# Shaping a minibinder for the FKBP53 isomerase domain

A lone tryptophan, in the company of phenylalanines and tyrosines, marked the binding site on the target, the FKBP-type domain of the peptidyl-prolyl cis-trans isomerase FKBP53 from Arabidopsis thaliana.

Target sequence: GKTVSVRYIGKLQKNGKIFDSNIGKSPFKFRLGIGSVIKGWDVGVNGMRVGDKRKLTIPPSMGYGVKGAGGQIPPNSWLTFDVELINVQ

Starting minibinder, 69 residues: SEEERDRVLFSLSRKTLVRFMRELMESPEFQSRFPLFSADGLNERNVGDVLENLPASARRMLYERVAAA

Predicted complex (target, then binder):
């Protein structure tokens, strides 16, 4: 998998509350397709080209599941992300 | 140094590395700092690639757990 850099805003679908974003910060880098990020990202970012913007709607099974995460993401949360691909290495 | 810490981490057996990485990645502290990284797909075949992909600060957190064990 290629290493990509992205900008993003992540929200809970139910109320639009932002739980994570790197807007105004360094781009987020990850190797695509190796299972290092939530499954919805490995699937949803695949095929983007530099400059592309996507809106991802991620079911709990491809996000944080029944456990939730970090106190900001309740169990069984649907997520939305606005993602911009900045670079591919 | 980062290089010395990485050398220690990459010297661990794959089974040991998976165990420590899962424990870290499922911790509240890690999840609050790195919410997009997930242990769900972690296994012995991909753990080396996942470790290489983590930011230096995340690898430092892992090292601290290994060193304290």
């Amino acid at each position: 998998g290629k290493t990509v850099s992205v900008r993003y805003i992540g929200k809970l679908q139910k109320n639009g509350k932002i739980f994570d974003s790197n807007i105004g910060k360094s781009p987020f880098k990850f190797r695509l397709g190796i299972g290092s990020v939530i499954k919805g990202w490995d699937v949803g970012v695949n095929g983007m080209r530099v400059g592309d913007k996507r809106k991802l709607t991620i079911p709990p099974s491809m996000g944080y599941g029944v456990k939730g995460a970090g106190g900001q993401i309740p169990p069984n949360s649907w997520l939305t992300f606005d993602v911009e691909l900045i670079n591919v290495q | 140094s980062e290089e010395e810490r990485d050398r220690v981490l990459f010297s661990l057996s794959r089974k040991t590395l998976v165990r420590f990485m899962r424990e870290l990645m499922e911790s509240p502290e890690f999840q609050s700092r790195f919410p997009l990284f997930s242990a769900d797909g972690l296994n012995e075949r991909n753990v080396g690639d996942v470790l290489e992909n983590l930011p230096a600060s995340a690898r430092r957190m892992l090292y601290e757990r290994v060193a304290a064990a």

All structures here were computed rather than measured, and every verdict on binding was a prediction drawn from a modeled interface.

At the start, a binder loop placed L36 against target W41, Y8, F28, I38 and F81, flanked by binder P35 and F37. The binder's fourth helix added N46, D49, V50 and N53, which met the target between F30 and S36. Each round made substitutions in the reference, meaning the best design so far, and was judged against it.

## 1. P35H and N53E

Together, P35H and N53E were predicted to weaken binding. In the reference, the loop proline rested on target D20 and hydrogen-bonded through its backbone to target Y64. Binder N53 lay against target F30 and R31, with hydrogen bonds to the R31 backbone and S36. The variant could not be placed reliably on the target, so neither substitution could be singled out. The starting design remained the reference.

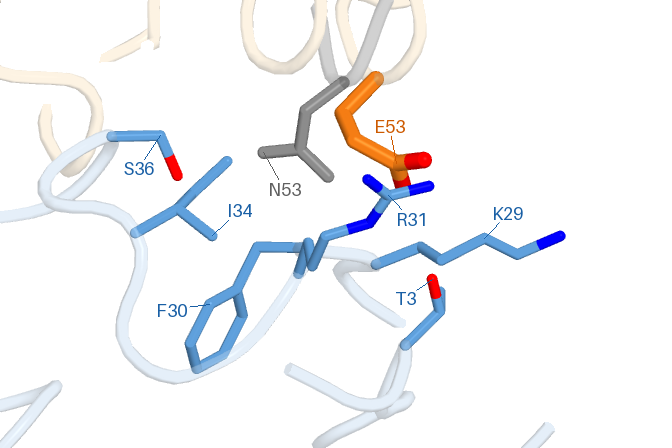
N53E near target K29, F30, R31 and S36, with the old side chain in gray, the new one in orange and target residues in blue. The close-ups each come from a single predicted structure, whose polar contacts are dashed; the text goes by what most predictions agree on, which may be fewer bonds.

## 2. P35R

On its own, P35R brought a predicted loss and was dropped. Arginine might have been expected to pair with the proline's acidic neighbor, target D20, but no trustworthy bound arrangement emerged. Perhaps so long and flexible a side chain suited this loop position less well than a compact ring.

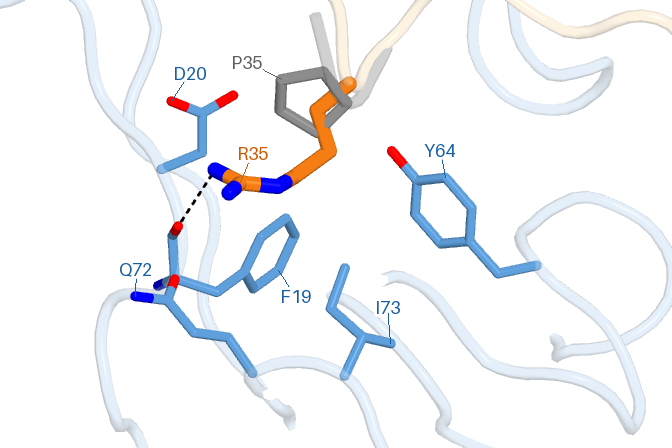
P35R beside target F19, D20, Y64, Q72 and I73.

## 3. V50Y

V50Y left predicted binding about the same. From the fourth helix, valine had touched only target S36, whereas tyrosine also reached I34 and hydrogen-bonded to the G35 backbone. Meanwhile, binder Q31 lost contact with target A69, and binder F37 with target S36 and V37. These losses may have offset the tyrosine's longer reach, and the reference stayed unchanged.

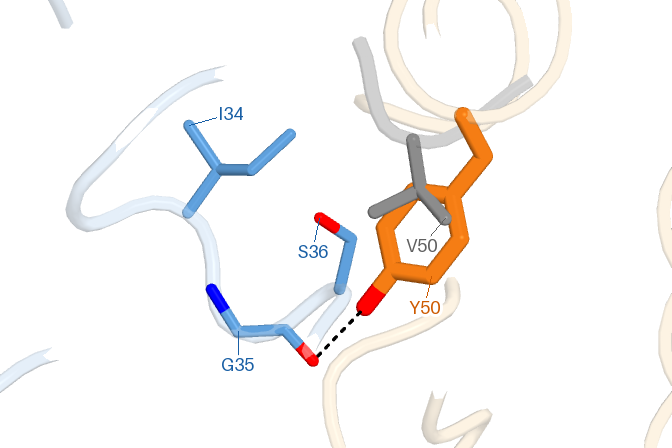
V50Y with target I34, G35 and S36.

## 4. Q31E, V50Y and N53T

Combining Q31E, V50Y and N53T was predicted to strengthen binding. Binder Y50 again met target I34, G35 and S36. In the third helix, E31 gave up the glutamine's contact with target A69. Binder T53 lay against target K29 and F30, without the asparagine's hydrogen bonds. Elsewhere, binder D49 settled against its salt-bridge partner, target R31, while binder F37 and S38 shed some contacts.

Since V50Y alone had been neutral, the gain apparently needed at least one of its companions, though which was unclear. All three were carried into the new reference.

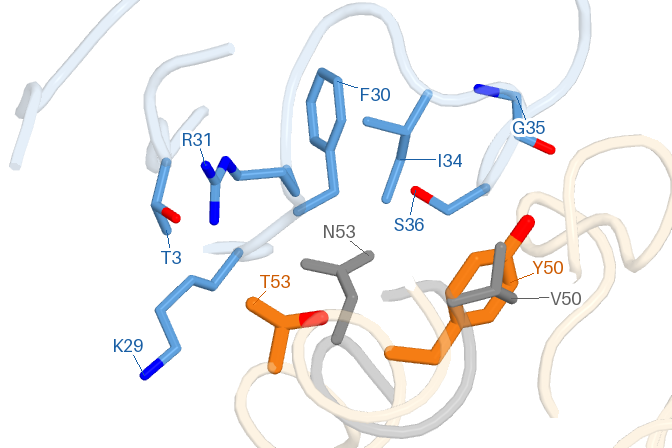
N53T and V50Y along target K29, F30, R31, I34, G35 and S36.

## 5. G41Y and Y50M

The predicted result of G41Y with Y50M was probably a loss. Binder G41, in the loop, had shared a backbone hydrogen bond with target G35, while tyrosine merely leaned on that residue. Glycine can adopt backbone shapes that are costly for other residues, which may have enabled the bond. Binder M50 kept target S36 but lost I34 and, lacking a hydroxyl, the bond to G35. New contacts elsewhere, including a hydrogen bond from binder N46 to the target I34 backbone, did not seem to compensate. Neither substitution was kept.

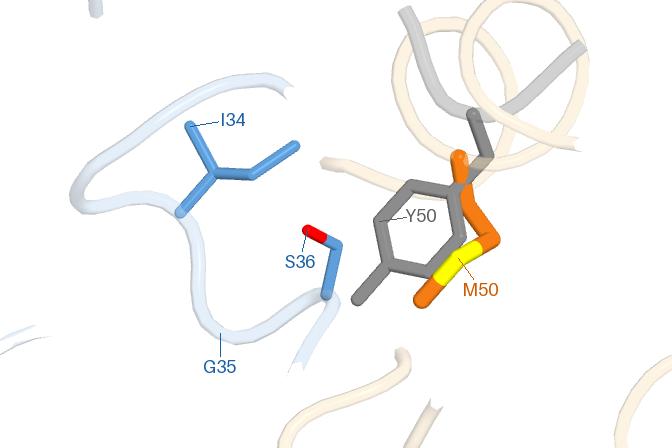
Y50M next to target I34, G35 and S36.

## 6. Y50V, T53S and L54F

Y50V, T53S and L54F were predicted, with some doubt, to weaken binding. Valine retained only target S36, and serine just grazed target K29 and F30. Binder position 54, in a loop, had no lasting target contact before or after. The smaller side chains may have loosened the fit of the fourth helix, even though binder E31 and S32 picked up target G70 and binder P35 reached target F19. The reference stood.

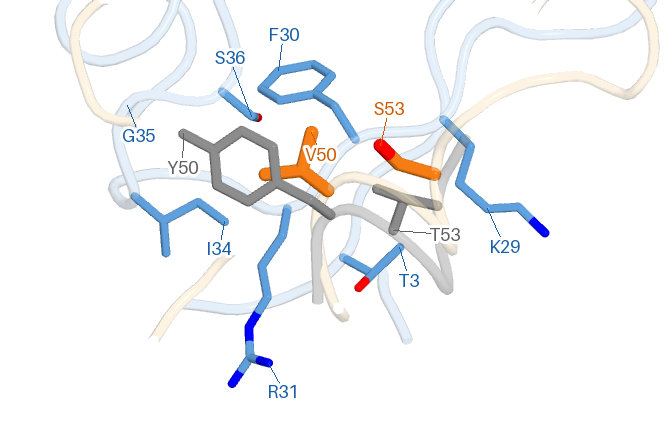
Y50V and T53S facing target K29, F30, I34, G35 and S36.

## 7. P35H and T53Q

Pairing P35H with T53Q made little difference to predicted binding. Histidine preserved the backbone bond to target Y64, rested against both Y64 and D20, and added a hydrogen bond to D20. Glutamine left target K29, stayed on F30, and hydrogen-bonded to S36 and the R31 backbone. Proline was thus replaceable in this setting, but the extra hydrogen bonds brought no net benefit, possibly because polar groups must give up water to form them. The pair was not adopted.

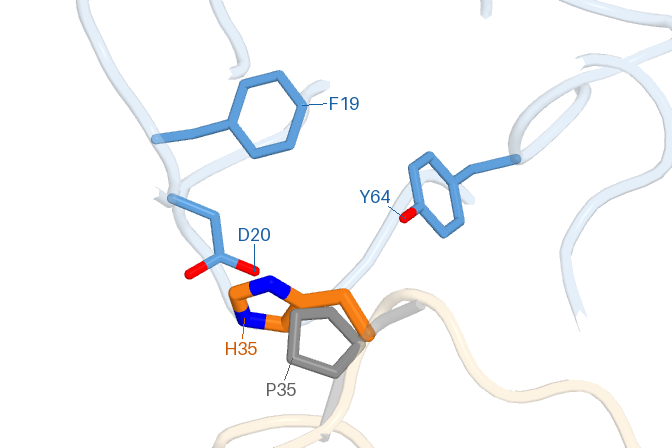
P35H alongside target F19, D20 and Y64.

## 8. D40A and N46H

D40A and N46H produced a large predicted gain. On the fourth helix, binder N46 had only brushed target I34, whereas histidine packed against it, plausibly because its ring offered the isoleucine a broader surface. Binder loop position 40 scarcely met target G35 as either aspartate or alanine. The visible change belonged to histidine, but removing a charge at the edge of the interface could also have mattered. Both substitutions entered the reference.

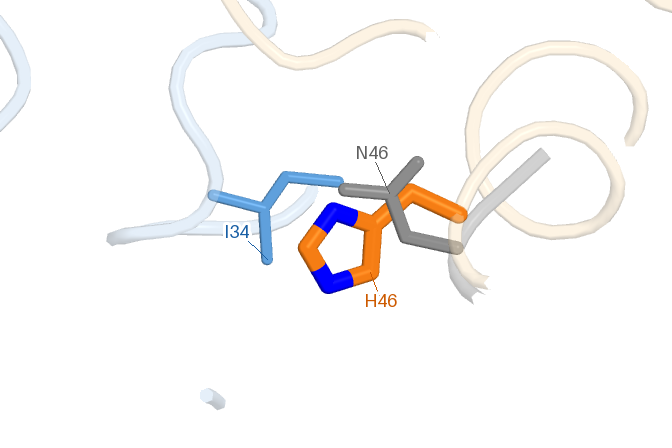
N46H with target I34.

## 9. L36D and A40S

L36D with A40S was predicted to weaken binding greatly. The leucine had occupied the pocket formed by target Y8, F28, I38, W41 and F81, with a backbone hydrogen bond to I38, while binder A40 had hardly touched target G35. No dependable complex was obtained for the variant. The cost of burying a charged aspartate among hydrophobic residues was the likeliest cause, although serine was not tested separately. Both were discarded.

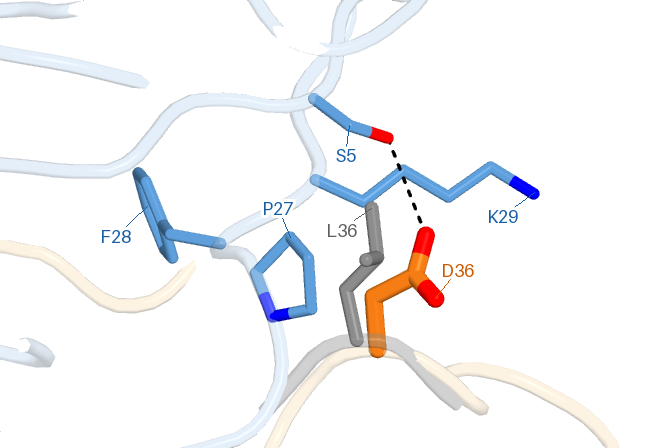
L36D, with the old binder overlaid on the new pose and target S5, P27, F28 and K29 drawn.

## 10. S32R

The single substitution S32R gave a slight predicted gain and joined the reference. Serine, on the third helix, had made no sustained contact with the target, while arginine lay against target G70. With no salt bridge seen, the benefit may have come from the side chain's length more than its charge.

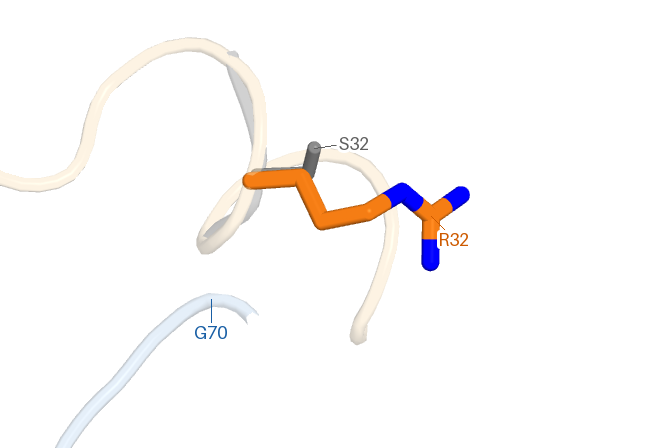
S32R near target G70.

## 11. L36W and H46Y

L36W and H46Y led to a large predicted loss, leaving the reference as it was. Binder L36 had sat in the aromatic pocket and H46 on target I34, but the variant's position on the target was uncertain. Tryptophan, though hydrophobic, may have been too bulky for the pocket. A penalty from the tyrosine could not be excluded.

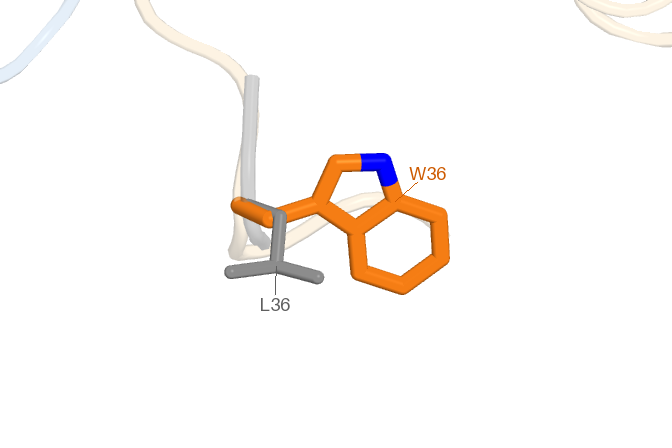
L36W, with the old binder overlaid on the new pose and no target residue close enough to draw.

## 12. E31H, F37Y and H46I

With E31H, F37Y and H46I, binding was predicted to weaken. Binder E31 had skimmed target G70, whereas histidine rested on target Y64 and A69. Binder Y37 stayed on target F28 and added a hydrogen bond to the K29 backbone, and binder I46 still touched target I34. The contacts did not explain the loss, and all three substitutions were set aside.

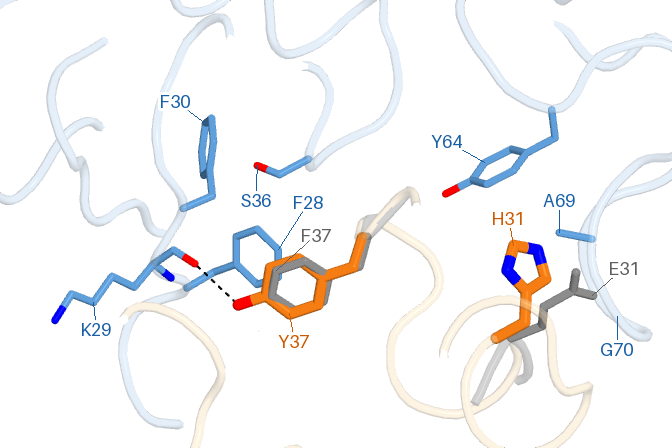
F37Y and E31H among target F28, K29, Y64, A69 and G70.

## 13. L36M and T53V

L36M and T53V registered a predicted loss and were not retained. Methionine kept all of the leucine's pocket partners and its backbone bond, and valine met target K29 and F30 as threonine had. Any cause was therefore subtler than a missing contact. Branched leucine may have fitted better than flexible methionine, or binder position 53 may have preferred a polar group.

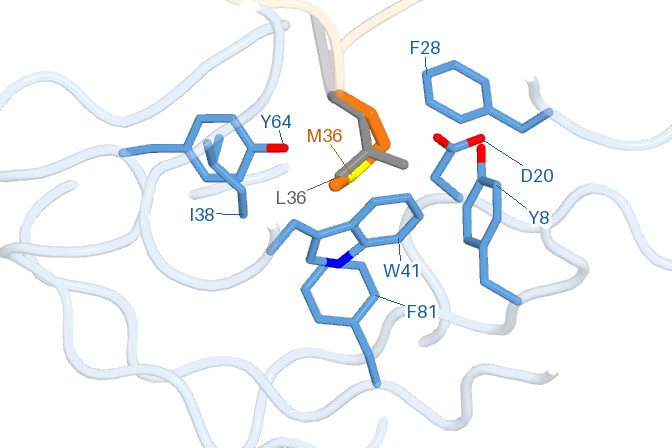
L36M amid target Y8, F28, I38, W41 and F81.

## 14. P28R and L54F

P28R and L54F were predicted to strengthen binding slightly, and both were kept. Neither binder position 28, in the third helix, nor loop position 54 held a steady target contact before or after. Binder E31, however, now lay against target A69 and G70. An indirect adjustment of the third helix was one possible explanation, but the two substitutions' shares could not be separated.

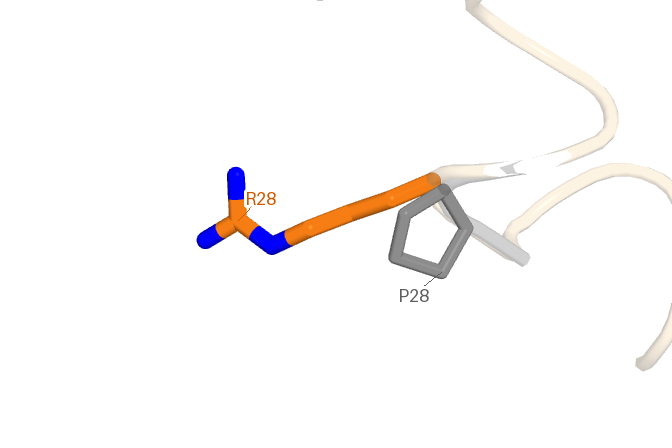
P28R, with no target residue near enough to be shown.

## What the predictions favored

The design from round 14 was the best overall, with a confidently modeled interface and a large predicted gain over the start. It carried P28R, Q31E, S32R, D40A, N46H, V50Y, N53T and L54F.

Final sequence: SEEERDRVLFSLSRKTLVRFMRELMESREFERRFPLFSAAGLNERHVGDYLETFPASARRMLYERVAAA

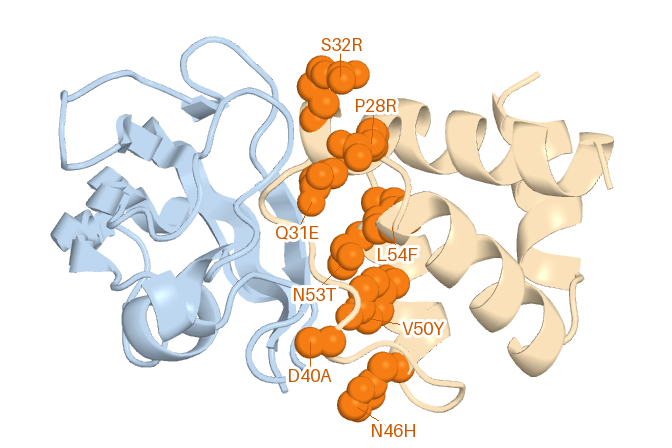
The whole final complex, with the target in pale blue, the binder in pale orange and side chains that differ from the start as orange spheres.

Above all, the predictions favored a medium-sized, branched hydrophobic residue, binder L36, in the pocket around target W41. Its loop supplied P35 against target D20 and Y64, an aromatic F37 on target F28, and backbone hydrogen bonds from S38 and G41 to target S36 and G35, respectively.

On the fourth helix, the favored arrangement set the rings of H46 and Y50 against target I34, the acidic D49 against target R31, and the small, polar T53 against target K29 and F30. Binder H46 arrived with an uncharged A40, so the evidence supported them as a pair. At the edge, binder E31 met target A69 and G70, and R32 offered a slight predicted benefit, although it was not among the final contacts.

The predictions argued against arginine at binder position 35. They also disfavored every variant with aspartate, tryptophan or methionine at 36 and, less surely, those that replaced G41 or shrank Y50, though these substitutions always came with others. Added hydrogen bonds were no guarantee of a predicted gain, and every favored design kept leucine in the pocket.